# Mutating a minibinder against a Shewanella integrase domain protein

The target is the Shewanella integrase domain protein SAM domain protein.

Target sequence: MSSLLQQFHDEISLRGYSARTRNAYLYAITQLQHYANQPFDNITDEQLTAYFRYLNLERHHSRATLKLQLNGIHFFYEHVLGRDFTVQLSLPKRGFVA

Starting binder: SFFSHVPIEFVIVLFSGMLGYLAERGLDSSTRERGRRIVREMKAARGDTARQRALAAELPRLGPIGDRFFERLAREEDDQ

This is the structural model for those sequences.
């Protein structure tokens, strides 16, 4: 399991992201794992969608904050796990979340 | 368990970095002290599986620290 997080760190480093962006992406994965409490490979797209709804509706994350986390999680699934990731943020323009 | 998927050393480094970033940007003292206490507890739990399980149950209390980190970072990227 630690090798997946090391792979993530290495993949981020290859692309020249800032240390702060790297930390944000790594923390986003950590927070997801704590929420789902299961191996990363077992987390379904439905659970990922529910996670982002939780972040929006219950944690009140802004659109910019959600996009940052989605970018990190999408990068992890695509480049580290090699799995397609199709979760979309369908946020209304103001004050509403489905 | 959580620490079998996310090693405790990794969490220690991440939280220490996030707390340092936020402290320079006005994190309130009670939240800062809570975060520092949890980091100390994680360091003390190295090699102690039972203590690590107890700590994992407390990590949701650090959610607001992570929320502030994301919000501040997203704002600073927009300002550049």
């Amino acid at each position: 399991m630690s090798s997946l997080l090391q792979q993530f760190h290495d993949e981020i480093s290859l692309r020249g992201y800032s240390a702060r962006t790297r930390n944000a992406y790594l923390y986003a994965i950590t927070q997801l794992q704590h929420y789902a409490n299961q191996p990363f490979d077992n987390i379904t797209d439905e659970q990922l969608t529910a996670y982002f709804r939780y972040l929006n509706l219950e944690r009140h994350h802004s659109r910019a904050t959600l996009k940052l986390q989605l970018n990190g999680i999408h990068f992890f699934y695509e480049h580290v796990l090699g799995r397609d990731f199709t979760v979309q943020l369908s946020l209304p323009k103001r004050g509403f979340v489905a | 368990s959580f620490f079998s998927h996310v090693p405790i050393e990794f969490v220690i480094v991440l939280f220490s970095g996030m707390l340092g970033y936020l402290a320079e940007r006005g994190l309130d003292s009670s939240t800062r002290e809570r975060g520092r206490r949890i980091v100390r507890e994680m360091k003390a739990a190295r090699g102690d599986t039972a203590r690590q399980r107890a700590l994992a149950a407390e990590l949701p209390r650090l959610g607001p620290i992570g929320d502030r980190f994301f919000e501040r970072l997203a704002r600073e990227e927009d300002d550049q």

All structures and binding effects here are computed predictions, untested by experiment.

## Phenylalanine 10 to tyrosine, arginine 25 to histidine, glutamate 77 to alanine

Are these binder mutations predicted to strengthen or weaken binding?

They are predicted to weaken it, so the starting binder remains the working design. Originally, Phe10 packs against target Leu5 and Leu26, Arg25 sits near the like-charged target Arg20, and Glu77 hydrogen-bonds to target Thr21. The mutant has no reliable pose, and no single mutation can be blamed.

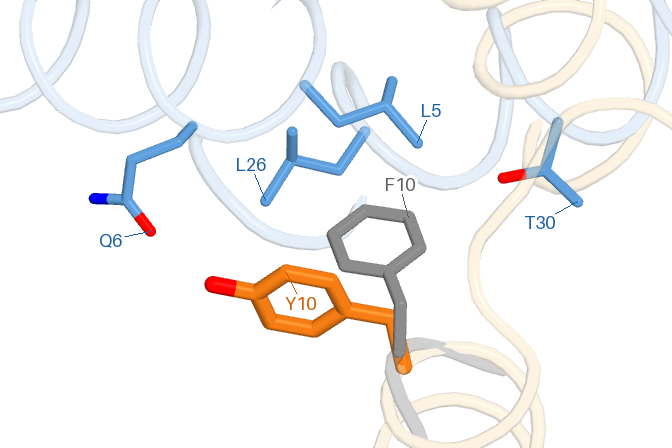
Phenylalanine 10 to tyrosine on the earlier pose, with the old side chain gray, the new orange, and target Leu5 and Leu26 blue. The close-ups each come from a single predicted structure, whose polar contacts are dashed; a bond that most other predictions lack is treated as absent in the text.

## Aspartate 67 to glutamate

With this mutation, does the binder hold on any differently?

Yes, its predicted hold weakens. Asp67, in binder helix 4, forms a salt bridge with target Arg59 and a hydrogen bond with target His61. The mutant's placement is uncertain, but glutamate keeps the charge, suggesting that length matters.

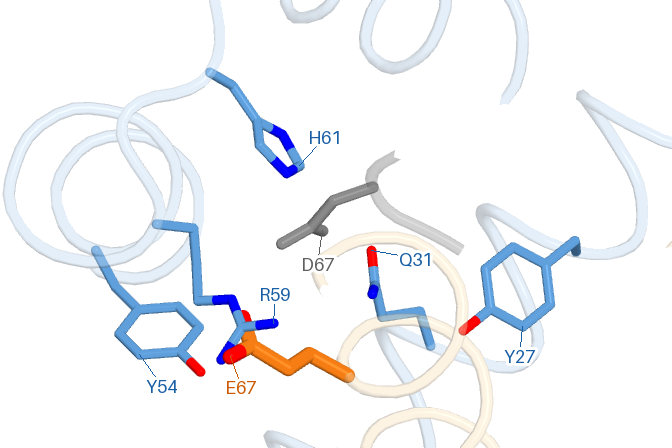
Aspartate 67 to glutamate, overlaid near target Arg59 and His61.

## Phenylalanine 2 to leucine, methionine 18 to glutamate, alanine 74 to threonine

Would this mutant lose grip on the target?

Yes, its predicted grip loosens greatly. Binder Phe2 originally meets target Thr30 and His34, Met18 meets target Tyr27, and Ala74 meets target Ala64. No dependable pose emerges; added polarity may disrupt this packing.

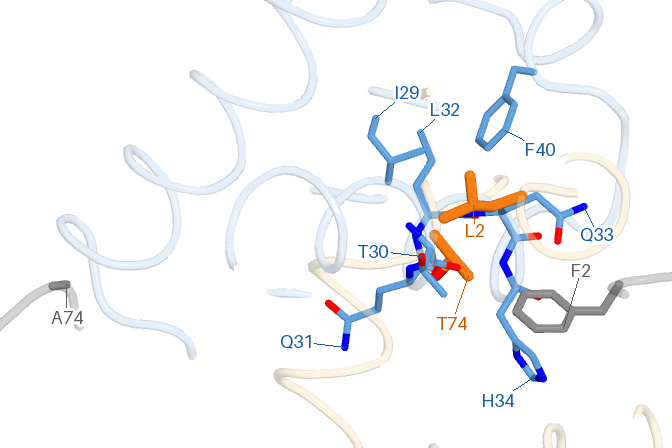
Phenylalanine 2 to leucine and alanine 74 to threonine, overlaid with target Thr30 and His34.

## Valine 13 to glutamate

Is this mutant predicted to bind more strongly or more weakly?

More strongly, by prediction, and it becomes the working design. Val13, in binder helix 1, has no consistent target contact, whereas glutamate grazes target Arg22. Attraction between opposite charges may explain the gain.

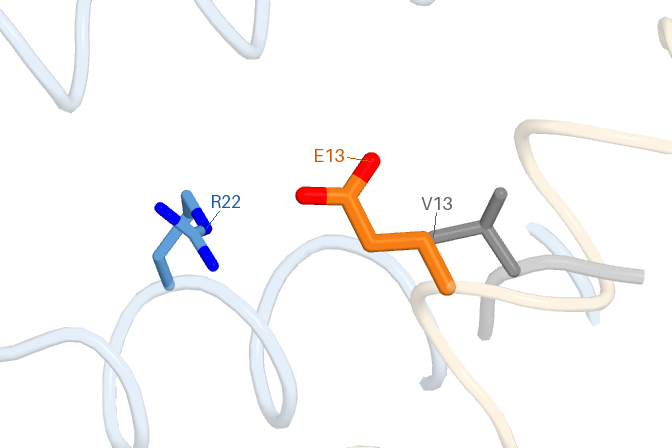
Valine 13 to glutamate beside target Arg22.

## Phenylalanine 2 to glycine, aspartate 67 to alanine, alanine 74 to leucine

Do these mutations change the binder's hold?

Yes, the modeled hold is far weaker. Binder Phe2 loses the ring that met target Thr30, and Asp67 the carboxylate that engaged target Arg59 and His61. Leucine might also crowd target Ala64 and Leu68, though the mutant cannot be placed reliably.

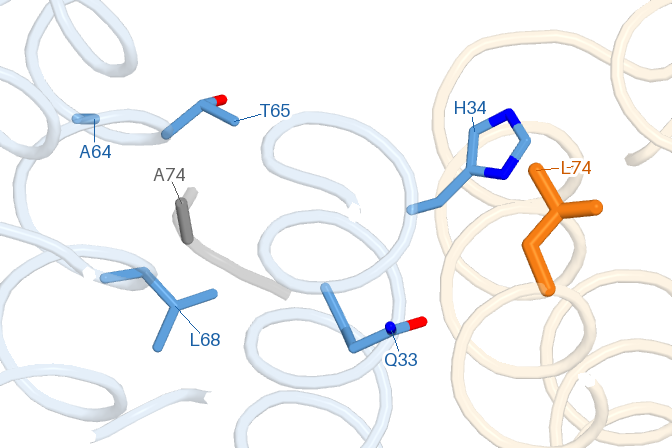
Alanine 74 to leucine, overlaid near target Ala64 and Leu68.

## Glycine 66 to leucine

Would leucine here loosen the binder's grip?

Yes, it is expected to. Gly66, in binder helix 4, only brushes target Tyr27, while leucine packs against it. The added contact does not explain the loss.

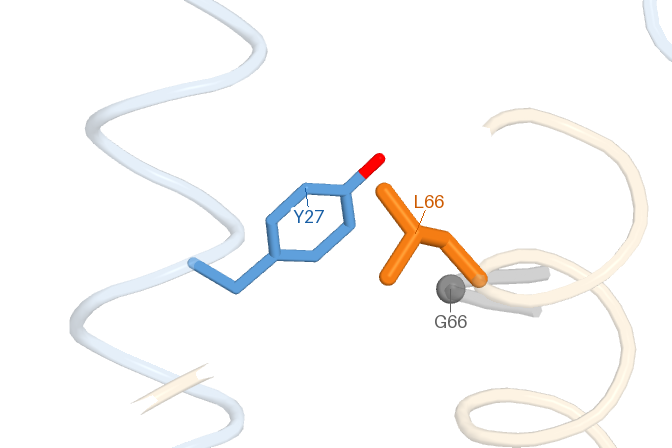
Glycine 66 to leucine beside target Tyr27.

## Methionine 18 to threonine

Does predicted binding strengthen or weaken with this mutation?

Predicted binding weakens sharply. Met18, in binder helix 1, rests against target Tyr27, and the mutant has no trustworthy pose. Short, branched threonine may fail to reach the ring, and it suits helices less well.

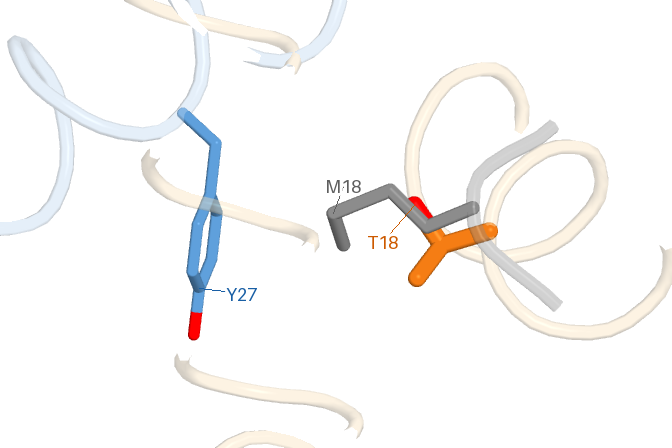
Methionine 18 to threonine, overlaid near target Tyr27.

## Glycine 17 to glutamine, glycine 63 to threonine, glutamate 76 to tryptophan

Does this mutant hold on any differently?

Yes, its predicted hold is much poorer. The original residues only skim the target: Gly17 at target Asn23, Gly63 at target Tyr27 and Arg59, and Glu76 at target Arg20. Larger replacements may crowd these spots, but their contacts are unresolved.

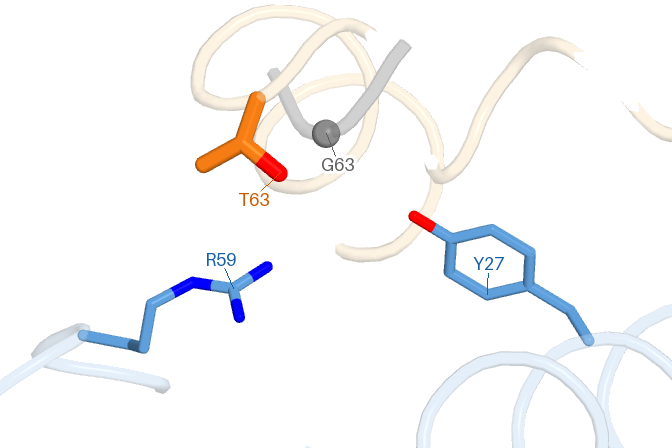
Glycine 63 to threonine near target Tyr27 and Arg59.

## Phenylalanine 2 to alanine, glutamate 13 to aspartate, leucine 59 to phenylalanine

Would these mutations cost the binder grip?

Yes, the predicted loss is large. Beforehand, Phe2 contacts target Thr30, Glu13 grazes target Arg22, and Leu59, in binder helix 3, meets target His34. Without a credible mutant pose, the cause stays unclear.

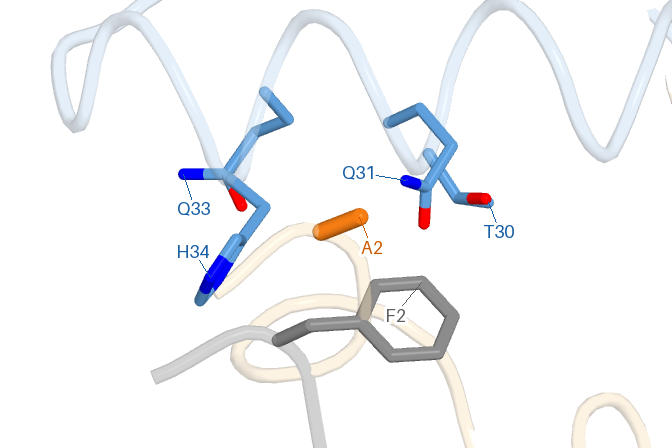
Phenylalanine 2 to alanine, overlaid near target Thr30 and His34.

## Phenylalanine 10 to leucine

Is this mutation predicted to strengthen or weaken binding?

It is predicted to strengthen it greatly, and joins the working design. In binder helix 1, Phe10 packs only against target Leu5, whereas leucine meets target Leu5, Gln6 and His9. Binder Glu13 gains a hydrogen bond to target His9, and binder Phe2 trades target Thr30 for Tyr27. The smaller hydrophobic side chain may let the helix settle more snugly.

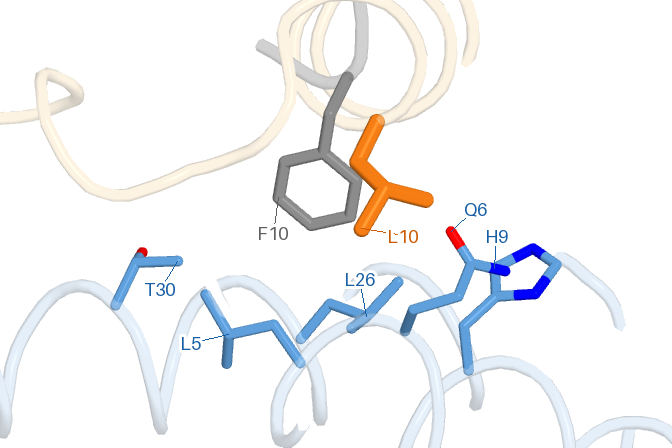
Phenylalanine 10 to leucine beside target Leu5, Gln6 and His9.

## Histidine 5 to asparagine, glycine 17 to glutamine, phenylalanine 69 to aspartate

With these swapped in, does the binder's hold change?

Yes, the computed hold drops steeply. Binder His5 lightly touches target Leu5 and Gln33, and Gly17 brushes target Asn23. Binder Phe69 lies against target Arg20, Asn23 and Ala24. Losing that ring may contribute, although the mutant's pose is uncertain.

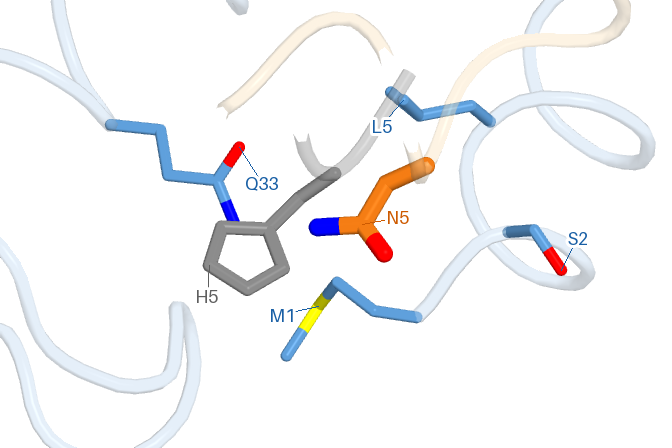
Histidine 5 to asparagine near target Leu5 and Gln33.

## Leucine 73 to tyrosine

Would this mutant lose grip?

Yes, its predicted grip is far looser. Leu73, in binder helix 4, packs against target Arg20 and Leu68. Tyrosine keeps both, adds target Thr21 and Ala24, and hydrogen-bonds to Thr21. Among other shifts, binder Phe69 loses target Arg20 and binder Phe2 loses target Tyr27, but the contacts do not clearly explain the result.

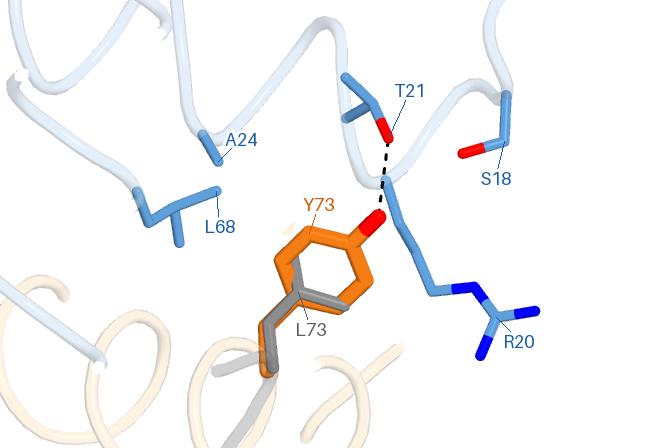
Leucine 73 to tyrosine among target Arg20, Thr21, Ala24 and Leu68.

## Phenylalanine 70 to glutamine

Is binding predicted to be stronger or weaker in this mutant?

It is predicted to be far weaker. Phe70, in binder helix 4, spans target Ala24, Tyr27, Ala28, Thr65 and Gln69. No convincing pose emerges with glutamine, which, with these neighbors, probably cannot replace the ring's packing.

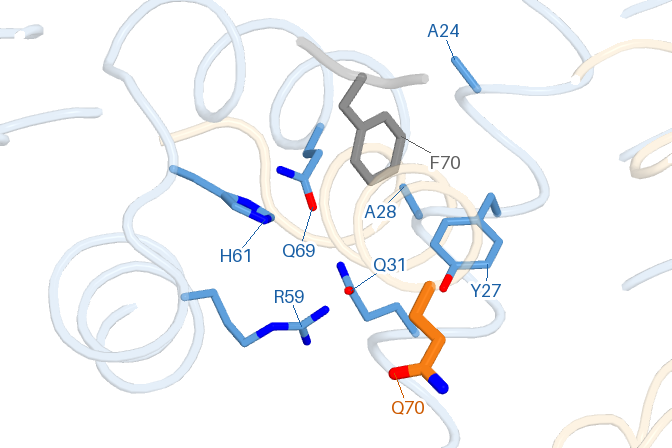
Phenylalanine 70 to glutamine, overlaid near target Ala24, Tyr27 and Ala28.

## Tyrosine 21 to phenylalanine, phenylalanine 70 to glutamine, leucine 73 to tyrosine

Does the binder hold on differently with these mutations together?

Yes, it is predicted to hold better, and all three enter the working design. Binder Phe21 keeps tyrosine's contact with target Arg20. Gln70 packs less widely than phenylalanine, against target Ala24 and Tyr27, but hydrogen-bonds to the Ala24 backbone. Tyr73 again adds target Ala24 and a hydrogen bond to target Thr21.

Gln70 and Tyr73 each hurt alone, so the mutations appear interdependent. Perhaps the smaller glutamine makes room for tyrosine one helical turn away, though Phe21's share is unknown.

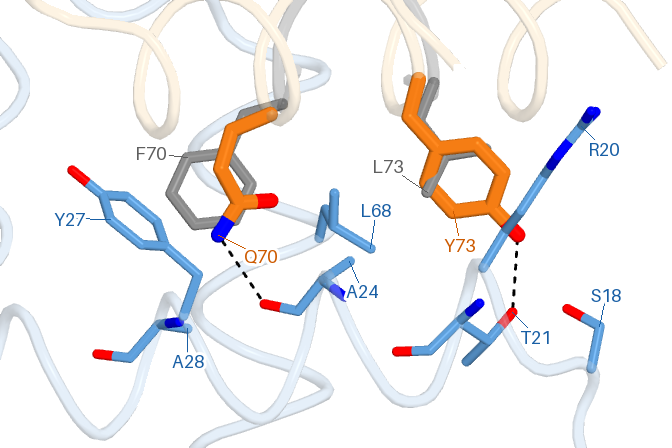
Phenylalanine 70 to glutamine and leucine 73 to tyrosine near target Thr21, Ala24 and Tyr27.

## Glycine 66 to leucine, alongside Gln70

Would this working design lose grip with leucine here?

Yes, its modeled grip loosens greatly. Leucine again turns a glancing contact with target Tyr27 into packing. Binder Gln70 shifts its packing from target Ala24 to Thr65 and Gln69, and binder Asp67 loses a hydrogen bond to target Gln31. The bulk may displace helix 4.

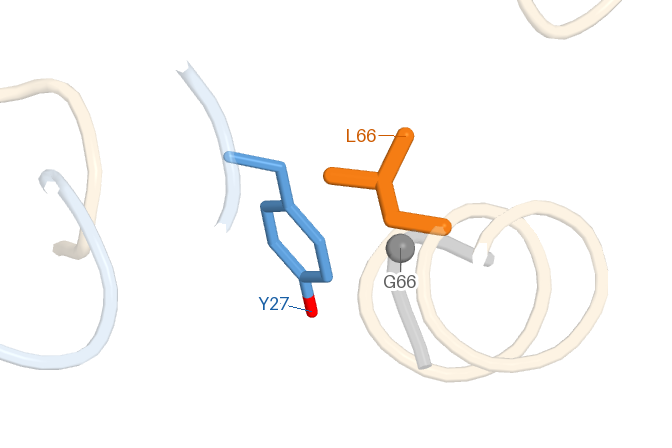
Glycine 66 to leucine next to target Tyr27.

## Glycine 17 to glutamine, phenylalanine 69 to leucine, glutamine 70 to aspartate

Are these mutations expected to strengthen or weaken binding?

They are expected to weaken it greatly. Binder Gly17 skims target Asn23, Phe69 covers target Asn23 and Ala24, and Gln70 bonds to that alanine's backbone. The mutant's contacts are unresolved, but aspartate's side chain, unlike glutamine's, cannot donate a hydrogen bond, which may contribute.

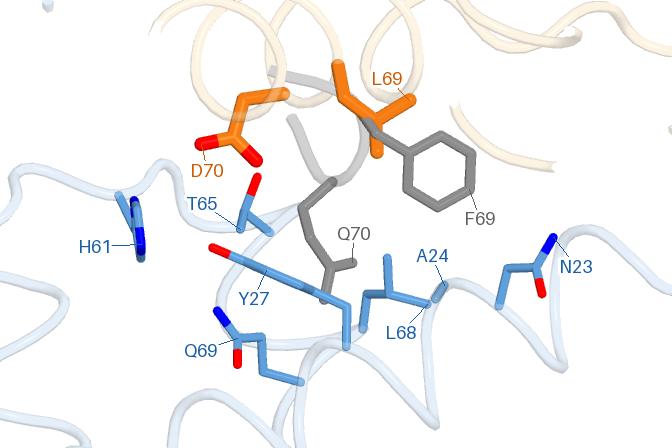
Glutamine 70 to aspartate and phenylalanine 69 to leucine, overlaid near target Asn23 and Ala24.

## Glycine 63 to leucine

Does this mutation alter the binder's hold?

Yes, the predicted hold is much weaker. Gly63, in a binder loop, has no lasting target contact, while leucine presses against target Tyr27. The pose shifts, moving binder Phe2 from target Tyr27, Thr30 and Gln31 to Leu4, Leu5 and Leu26. The new side chain may compete with Phe2 for space.

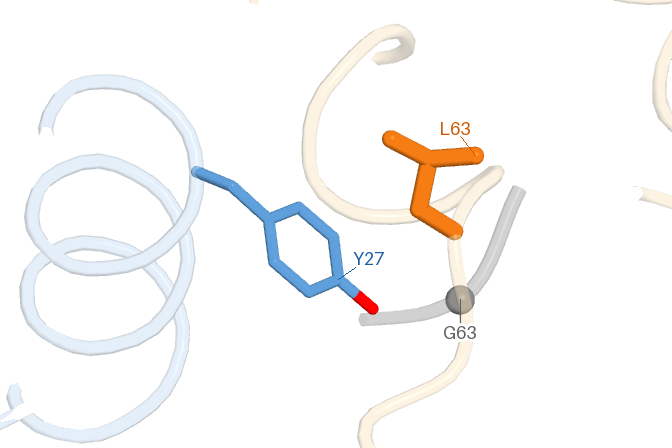
Glycine 63 to leucine near target Tyr27, with the old binder laid onto the new pose.

## Arginine 72 to isoleucine

Would this mutant's grip slip?

Yes, the predicted loss is large. Neither side chain at this helix 4 position consistently touches the target. Binder Phe2 loses target Tyr27 and Gln31, and binder His5 loses target Gln33, but local contacts offer no explanation.

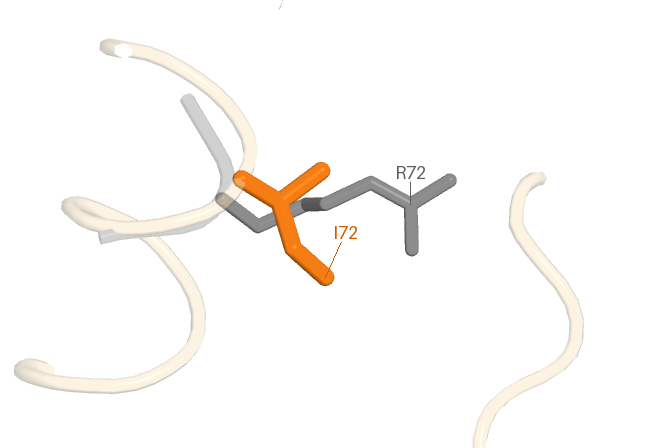
Arginine 72 to isoleucine, with no target residue nearby.

## What this target wants from a binder

The best design carries Leu10, Glu13, Phe21, Gln70 and Tyr73, and is predicted to bind far better than the start.

Final binder: SFFSHVPIELVIELFSGMLGFLAERGLDSSTRERGRRIVREMKAARGDTARQRALAAELPRLGPIGDRFQERYAREEDDQ

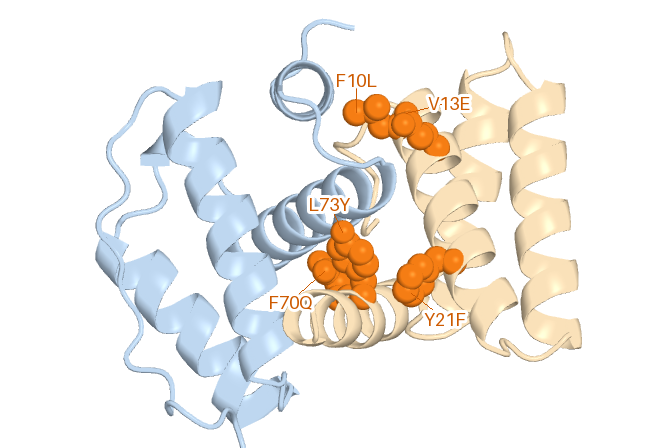
The final complex, with the target pale blue, the binder pale orange and mutated side chains as orange spheres.

On binder helix 1, the predictions favor a medium-sized hydrophobic leucine at 10 against target Leu5, Gln6 and His9, glutamate at 13 for target His9 and Arg22, and methionine over threonine at 18. On helix 4, they favor the short acidic Asp67 facing target Arg59. Hydrogen-bonding Gln70 and Tyr73 suit target Ala24 and Thr21 when introduced together with Phe21. Aromatic Phe2 and Phe69 and small Ala74 also carry the binder's interface, though none is tested alone.

The predictions disfavor leucine's bulk at binder positions 63 and 66 beside target Tyr27, isoleucine at 72, and Gln70 or Tyr73 introduced singly.